The target was a transcriptional regulator from Actinomycetes with an XRE-family helix-turn-helix domain, a fold commonly used to bind DNA. The site lay mostly on β-strands in the latter part of the chain, where nonpolar side chains mingled with polar and charged ones.

Target sequence: MEMELAGQVGRRLRELRAERGWSLSELARRSAIGKGTLSELEGGRRNPTLETLYALTTALGVPLSTVLTPAAARAGISGGAVDAVLVERFEDAAAVTEVYRVRIRAGTSQESAAHAPGTEEHLLVLGGTARAGAASDPQEVGPGGHGAWPADVPHLYSAPDGDVEAVLTVRYPSPQA

The starting design was a 78-residue minibinder: MDEKEVKELKEKIKNLLERIEEIAKRYGNFPEPEVAVYFRVLEELAEQLGENGEDIYELIYDAQKGFLEEYKRKRRRR

A model of the two together, with the target as the first chain:
């Protein structure tokens, strides 16, 4: 993500924190993200990772897409294993749904802490074979395959046998706040 | 693209389409915006076939039309 776009994301994080009356230290404590890292993110001096944004938005009680401007969503976000581009966001009476085009980089693995209660994820694999899902029971999902898991428990994404290209759906039950 | 690559991509697209039908059944309804994203991905893949993909373009189009008709029917009966 370009630093200009990272600054826009950081400003939205600060706005959401301020709306809750939280200090920088309070958000840092709730998200388990270091105060210095959070200060740099809010100031636009640090490019956020996917894992860090999930930790912050989970602590704030909002879907990840809430902190993405349209330009940042199109540019994409990267984590230790996953490159993600938001391609659709919609809401109905049951949930907010985010749909990402993702790549899991060959030979890498990424672990995510639990998201908000009731959050589910679906992975439709377009190419490669993913090992993904609840950390205690990951699934192997090959080309044309589909996996689904609760994302309110620790979960992982990995590509042990080559790059994975997939569509990831994250479903946050409503009302979340 | 050679003949082997064309066959492999066509088979991949057909498998994904079958999977989309299974996802739709699992939700117990047809969440139109989510299914639309899956069809956009299929169309993107099919573009790689170019002139070799006419049967695949028709297959994707017919399947998507079926989902839209099912969605409209269910909304009218609510």
């Amino acid at each position: 993500m370009e630093m200009e776009l990272a600054g826009q994301v950081g400003r939205r994080l600060r706005e959401l924190r301020a709306e809750r009356g939280w200090s920088l230290s309070e958000l840092a404590r709730r998200s388990a993200i270091g105060k210095g890292t959070l200060s740099e993110l809010e100031g636009g001096r640090r490019n956020p990772t996917l894992e860090t944004l999930y930790a912050l938005t989970t602590a704030l009680g909002v879907p990840l897409s809430t902190v993405l401007t349209p330009a940042a969503a199109r540019a994409g976000i990267s984590g230790g294993a996953v490159d993600a581009v938001l391609v659709e966001r919609f809401e109905d009476a049951a949930a907010v749904t985010e749909v990402y085009r993702v790549r899991i980089r060959a030979g890498t693995s990424q672990e995510s802490a639990a998201h908000a209660p009731g959050t589910e994820e679906h992975l439709l694999v377009l190419g490669g074979t993913a090992r993904a899902g609840a950390a205690s029971d990951p699934q192997e999902v090959g080309p044309g395959g589909h996996g689904a898991w609760p994302a309110d428990v620790p979960h992982l994404y990995s590509a042990p046998d080559g790059d994975v290209e997939a569509v990831l759906t994250v479903r946050y039950p409503s009302p979340q706040a | 693209m050679d003949e082997k690559e064309v066959k492999e991509l066509k088979e991949k697209i057909k498998n994904l389409l079958e999977r989309i039908e299974e996802i739709a059944k699992r939700y117990g309804n047809f969440p139109e915006p989510e299914v639309a994203v899956y069809f956009r991905v299929l169309e993107e893949l099919a573009e790689q076939l170019g002139e070799n993909g006419e049967d695949i373009y028709e297959l994707i189009y017919d399947a998507q039309k079926g989902f839209l008709e099912e969605y409209k029917r269910k909304r009218r009966r609510r």

All structures and effects on binding described here were computed estimates, not measurements. The starting design, which could not be placed on the target with confidence, served as the initial running best.

The E44R variant was predicted to underperform the running best. The substitution reversed a charge in the binder's second helix, but neither version had a reliable placement, so contacts could not explain the loss.

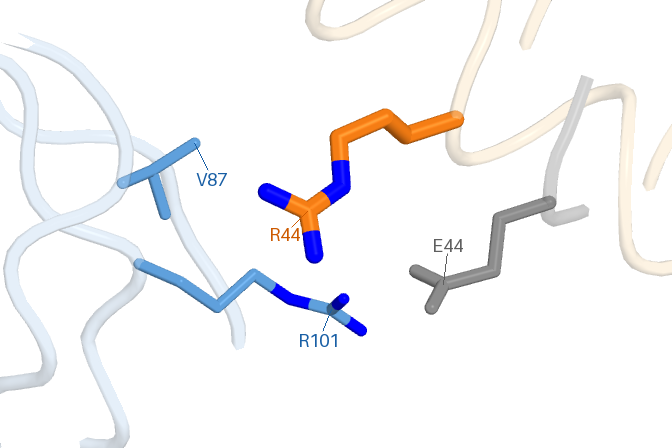
E44R near target V87 and R101, with the old side chain gray, the new one orange and target residues blue. Each close-up shows one of several predicted models, with close polar atoms joined by dashes; a bond that most other predictions lack is treated as absent in the text.

P33K probably made no real difference to predicted affinity. A flexible, positive lysine replaced the rigid proline early in the second helix, and the binding mode remained uncertain.

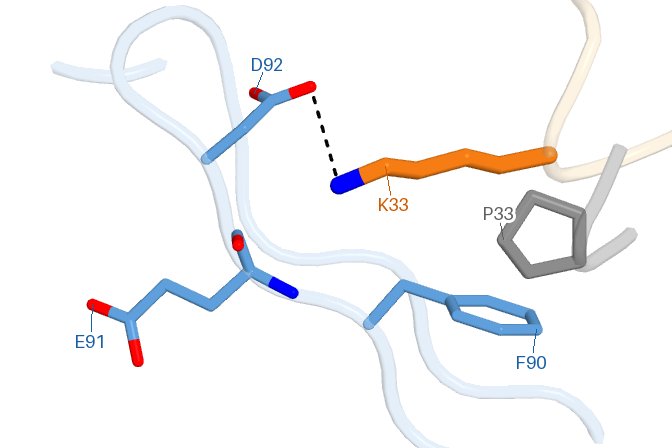
P33K with target F90, E91 and D92.

With R19L, the modelled association seemed to deteriorate. Exchanging a charged side chain of the first helix for a nonpolar one produced no dependable contacts to interpret.

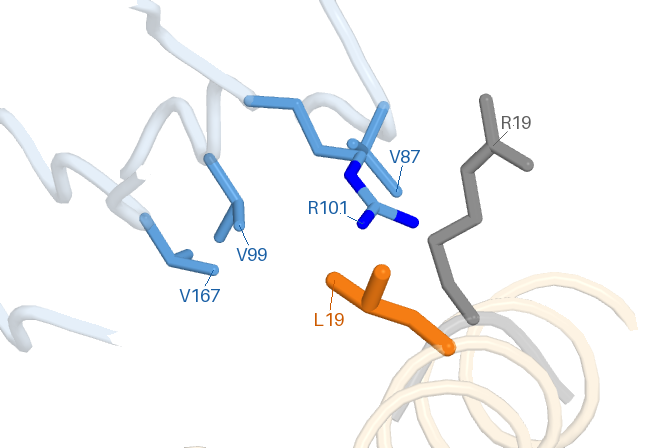
R19L with target V87, V99, R101 and V167, the old binder overlaid on the new pose.

The L16K variant also fell short of the running best in predicted binding. It made the opposite exchange in the same helix, nonpolar to charged, and likewise found no settled position.

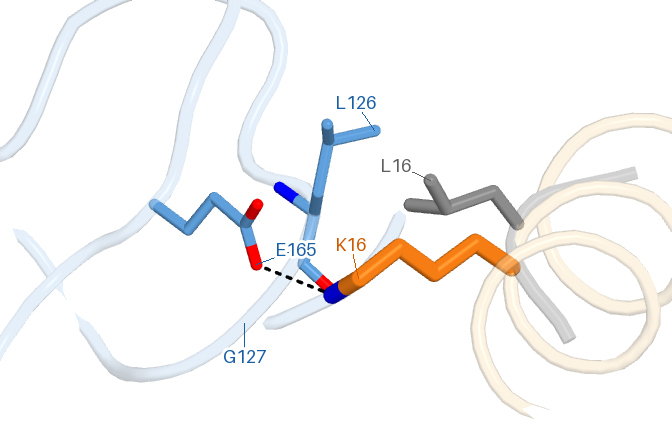
L16K with target L126, G127 and E165, the old binder overlaid on the new pose.

For I23Q, the computed result was a probable loss of affinity. A polar amide replaced a branched hydrocarbon farther along the first helix, with the complex still undefined.

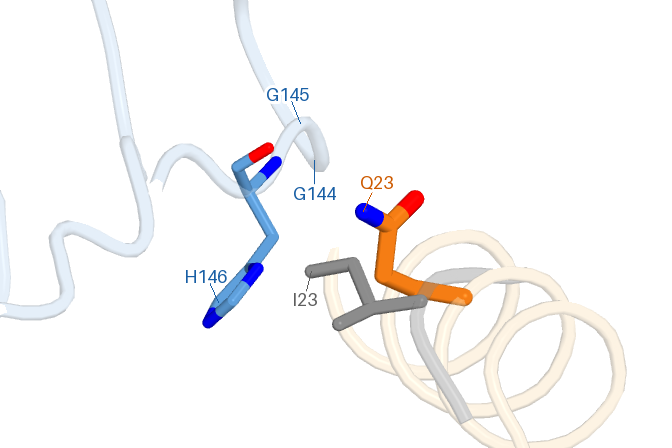
I23Q with target G144, G145 and H146, the old binder overlaid on the new pose.

With R19F, the predicted association seemed to weaken. Both an aliphatic and an aromatic replacement had now fared worse than arginine, hinting that its charge or reach mattered, though no trustworthy interface was available to show how.

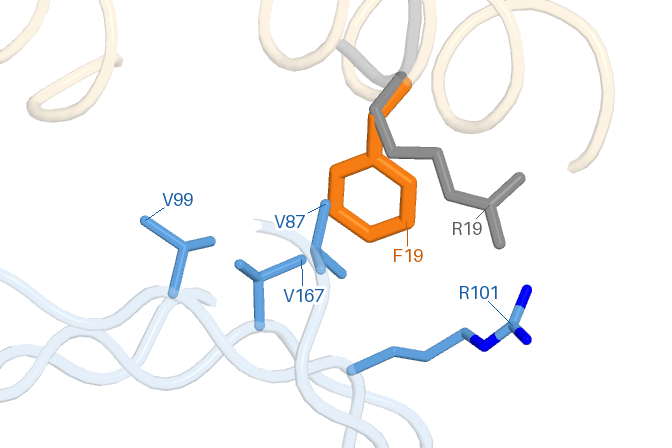
R19F with target V87, V99, R101 and V167, the old binder overlaid on the new pose.

The variant combining K12T and L68R was predicted to outperform the running best by a wide margin. The binder now took up a well-defined position, with T12 of its first helix against P143 in a target loop. R68, in the third helix, made no consistent contact with the target. A short threonine may have fitted beside the proline more easily than lysine, while arginine may have acted through the binder's own fold, but neither was tested alone. Both were carried forward in the new running best.

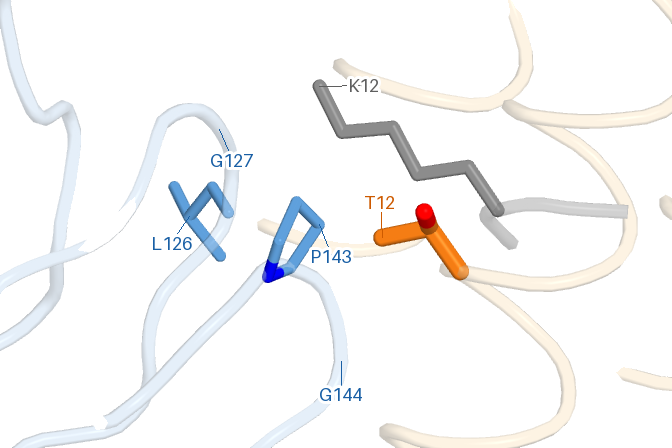
K12T with target L126, G127, P143 and G144.

N29W probably left predicted affinity where it was. The asparagine, in a binder loop, had made no persistent contact, whereas tryptophan lay against target H122, T169 and R171. The added contact brought no evident benefit, and N29 stayed.

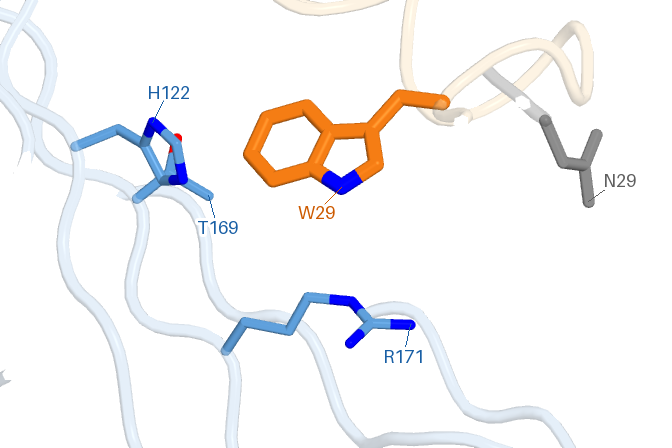
N29W with target H122, T169 and R171.

With I23M and V37M together, the modelled association seemed to deteriorate sharply. Binder I23 had rested on target L124 and H146, and binder V37 on target V87, E88 and V99. With the two methionines, the binder could no longer be reliably placed. Their longer, more flexible side chains may have disturbed a close fit, though either or both could have been responsible.

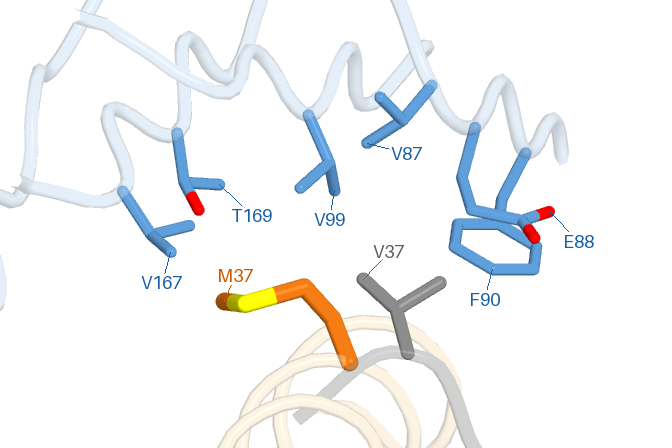
V37M with target V87, E88, F90, V99, V167 and T169.

The Y38Q variant underperformed the running best in the predictions. Tyrosine, in the second helix, had done two jobs, covering target L124 and V167 and hydrogen-bonding to target T169. Glutamine kept only the hydrogen bond. Elsewhere, binder E34 reached target T97, binder V37 met target F90, and binder R40 formed a salt bridge with target E88, but these apparently could not make up for the lost nonpolar contact.

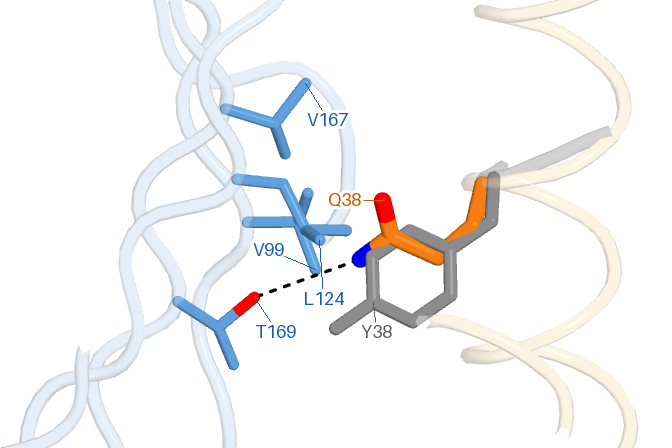
Y38Q with target V99, L124, V167 and T169.

Pairing P33W with V37I probably cost a great deal of predicted affinity. Binder P33 had leaned on target F90, with V37 meeting the target one helical turn later. Once both were enlarged, the defined binding mode was lost. Crowding was a plausible cause, as was removal of the proline's backbone constraint, and the two substitutions could not be separated.

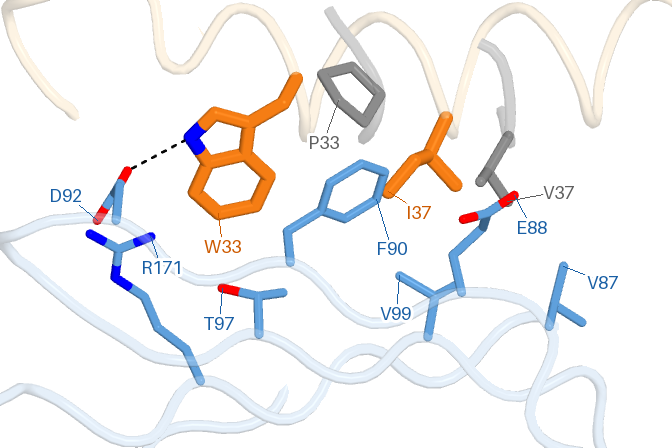
P33W and V37I with target V87, E88, F90, D92, T97, V99 and R171.

With Y38N, the computed association seemed to weaken greatly. Asparagine only grazed target L124 and V167 and made no hydrogen bond to T169, while binder R19 lost contact with target G145. Shorter than glutamine, it appeared unable to do either of tyrosine's jobs.

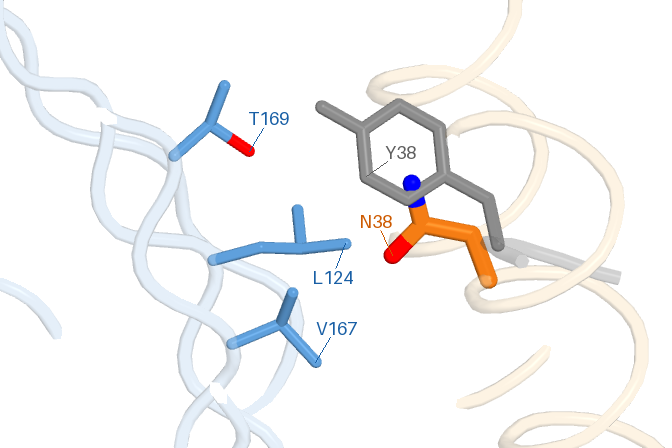
Y38N with target L124, V167 and T169.

The Y38H variant was expected to bind less well than the running best. Its smaller ring retained the contact with target L124 and the hydrogen bond to T169, but not the contact with V167. Binder E34 gained contact and a hydrogen bond with target T97, and binder V37 reached target F90. However, binder R19 left target G145, and the salt bridge from binder E44 to target R101 broke. A partial imitation of tyrosine was apparently not enough.

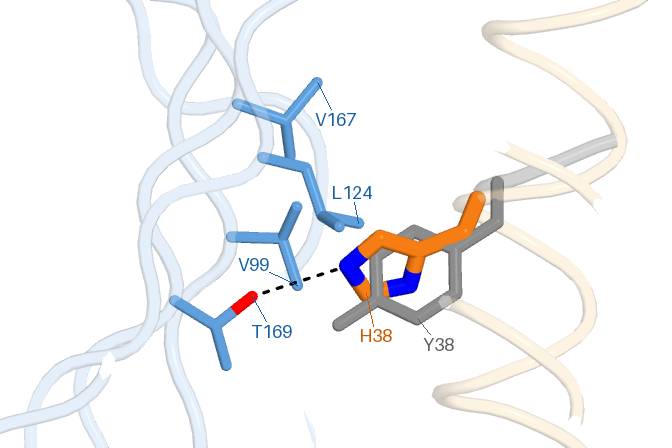
Y38H with target V99, L124, V167 and T169.

Q48R probably brought a gain in predicted affinity. Glutamine, late in the second helix, had made no lasting contact, but the longer arginine formed a salt bridge with target E165. It also came close to the like-charged target R101, so the attraction presumably outweighed that repulsion. This variant became the running best.

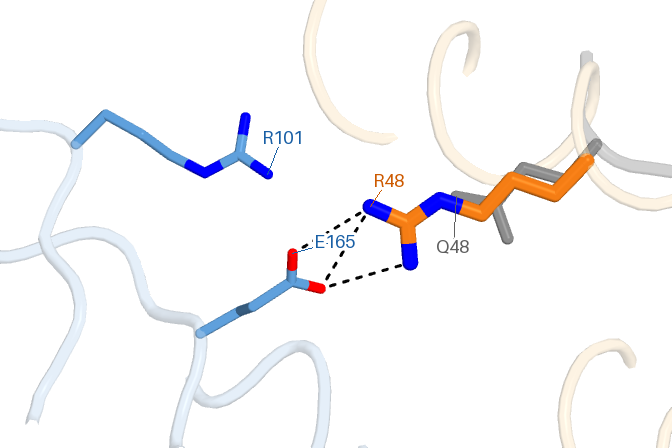
Q48R with target R101 and E165.

With Y38L, the modelled association seemed to decline. Leucine still covered target L124 and V167 but could not hydrogen-bond to T169. Binder Y27, P31 and P33 also lost their contacts with target R171, F90 and E88, respectively. The result complemented that of glutamine: neither nonpolar contact nor the hydrogen bond alone seemed to match a side chain offering both.

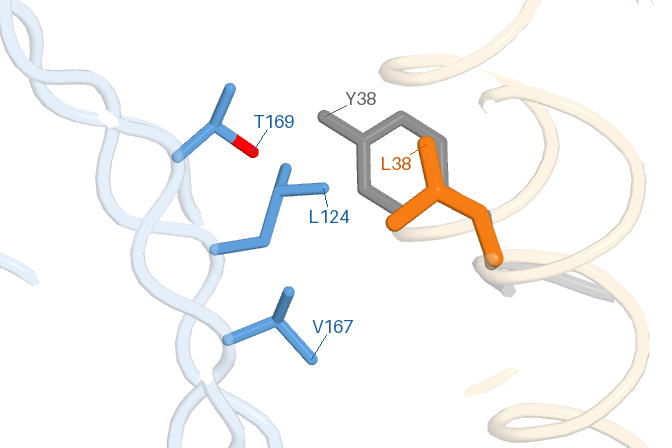
Y38L with target L124, V167 and T169.

The E34I variant was predicted to outperform the running best. The glutamate, in the second helix, had lain against target F90 and V99 while forming a salt bridge with target R171. Isoleucine gave up the bridge, kept the other two contacts and added target T97. Binder F30 also settled against target H122, T169 and R171, although binder Y27, P33 and V37 drew away from target R171, E88 and V87, respectively. A hydrocarbon probably suited this largely nonpolar patch better than a carboxylate, which is costly to strip of water. The substitution was kept.

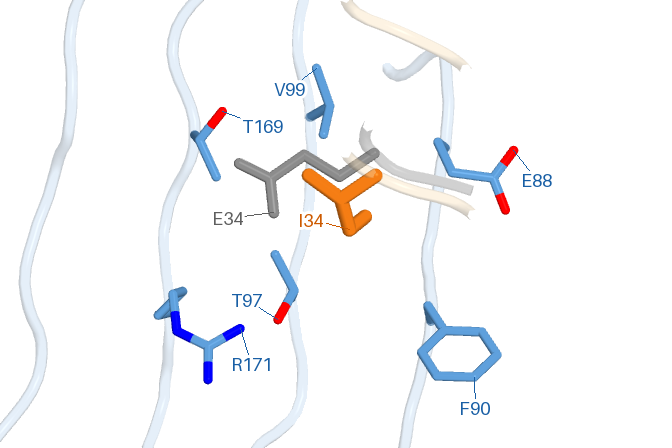
E34I with target E88, F90, T97, V99, T169 and R171.

Combining N29W with V41I probably made no real difference to predicted affinity. In this background, binder N29 had hydrogen-bonded to target R171, and tryptophan found no stable contact in its place. In the second helix, I41 touched target L126 and V167 just as valine had. Neither substitution was retained.

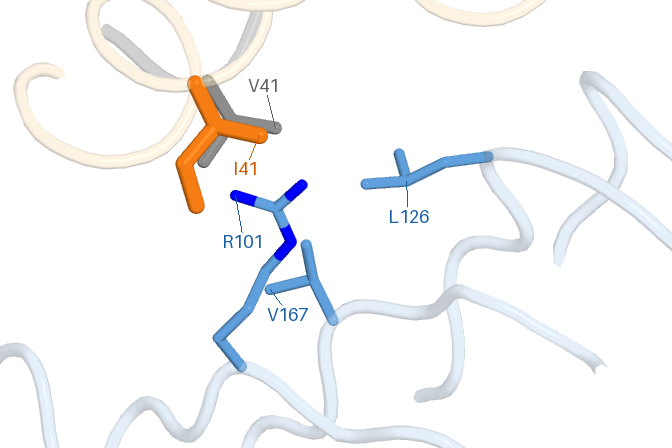
V41I with target R101, L126 and V167.

The best design overall therefore carried K12T, E34I, Q48R and L68R. It had a confidently modelled interface and was predicted to bind far better than the starting design.

Final sequence: MDEKEVKELKETIKNLLERIEEIAKRYGNFPEPIVAVYFRVLEELAERLGENGEDIYELIYDAQKGFREEYKRKRRRR

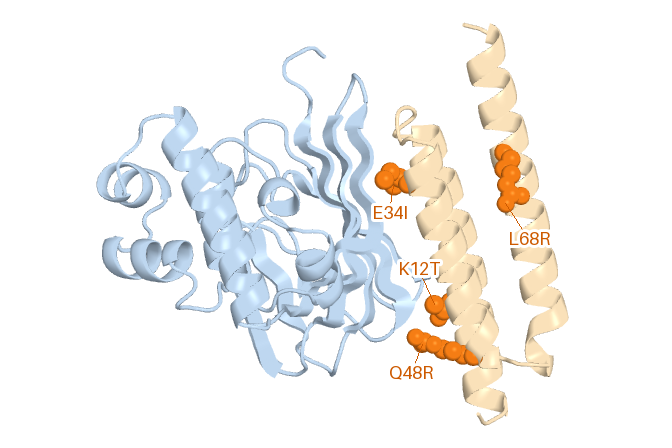
The final complex, with the target pale blue, the binder pale orange and side chains that differ from the start as orange spheres.

Taken together, the predictions favored a binder that covered the target's nonpolar strand surface with closely fitting side chains. At binder position 38 they favored tyrosine, large enough to span target L124 and V167 and able to hydrogen-bond to T169. Position 34 did better with a branched hydrocarbon against target F90, T97 and V99. Compact P33 and V37 completed that patch, while V41 and L45 covered target L126.

Along the first helix, the favored design set a small T12 against target L126 and P143, nonpolar L16 and I23 against target L124, and the long R19 over target G145 and H146. In the binder's loop, aromatic F30 lay against target H122, T169 and R171. Toward the end of the second helix, the predictions favored complementary charges, with binder E44 paired to target R101 and binder R48 to target E165.

The changes to avoid, on these predictions, were smaller side chains at position 38 and longer or bulkier ones at 37 together with 23 or 33. Tryptophan at 29 offered no advantage. Reversing the charge at 44, putting polar residues at 16 or 23, and making 19 nonpolar were also disfavored, though these were tested only before the binder had a defined position on the target.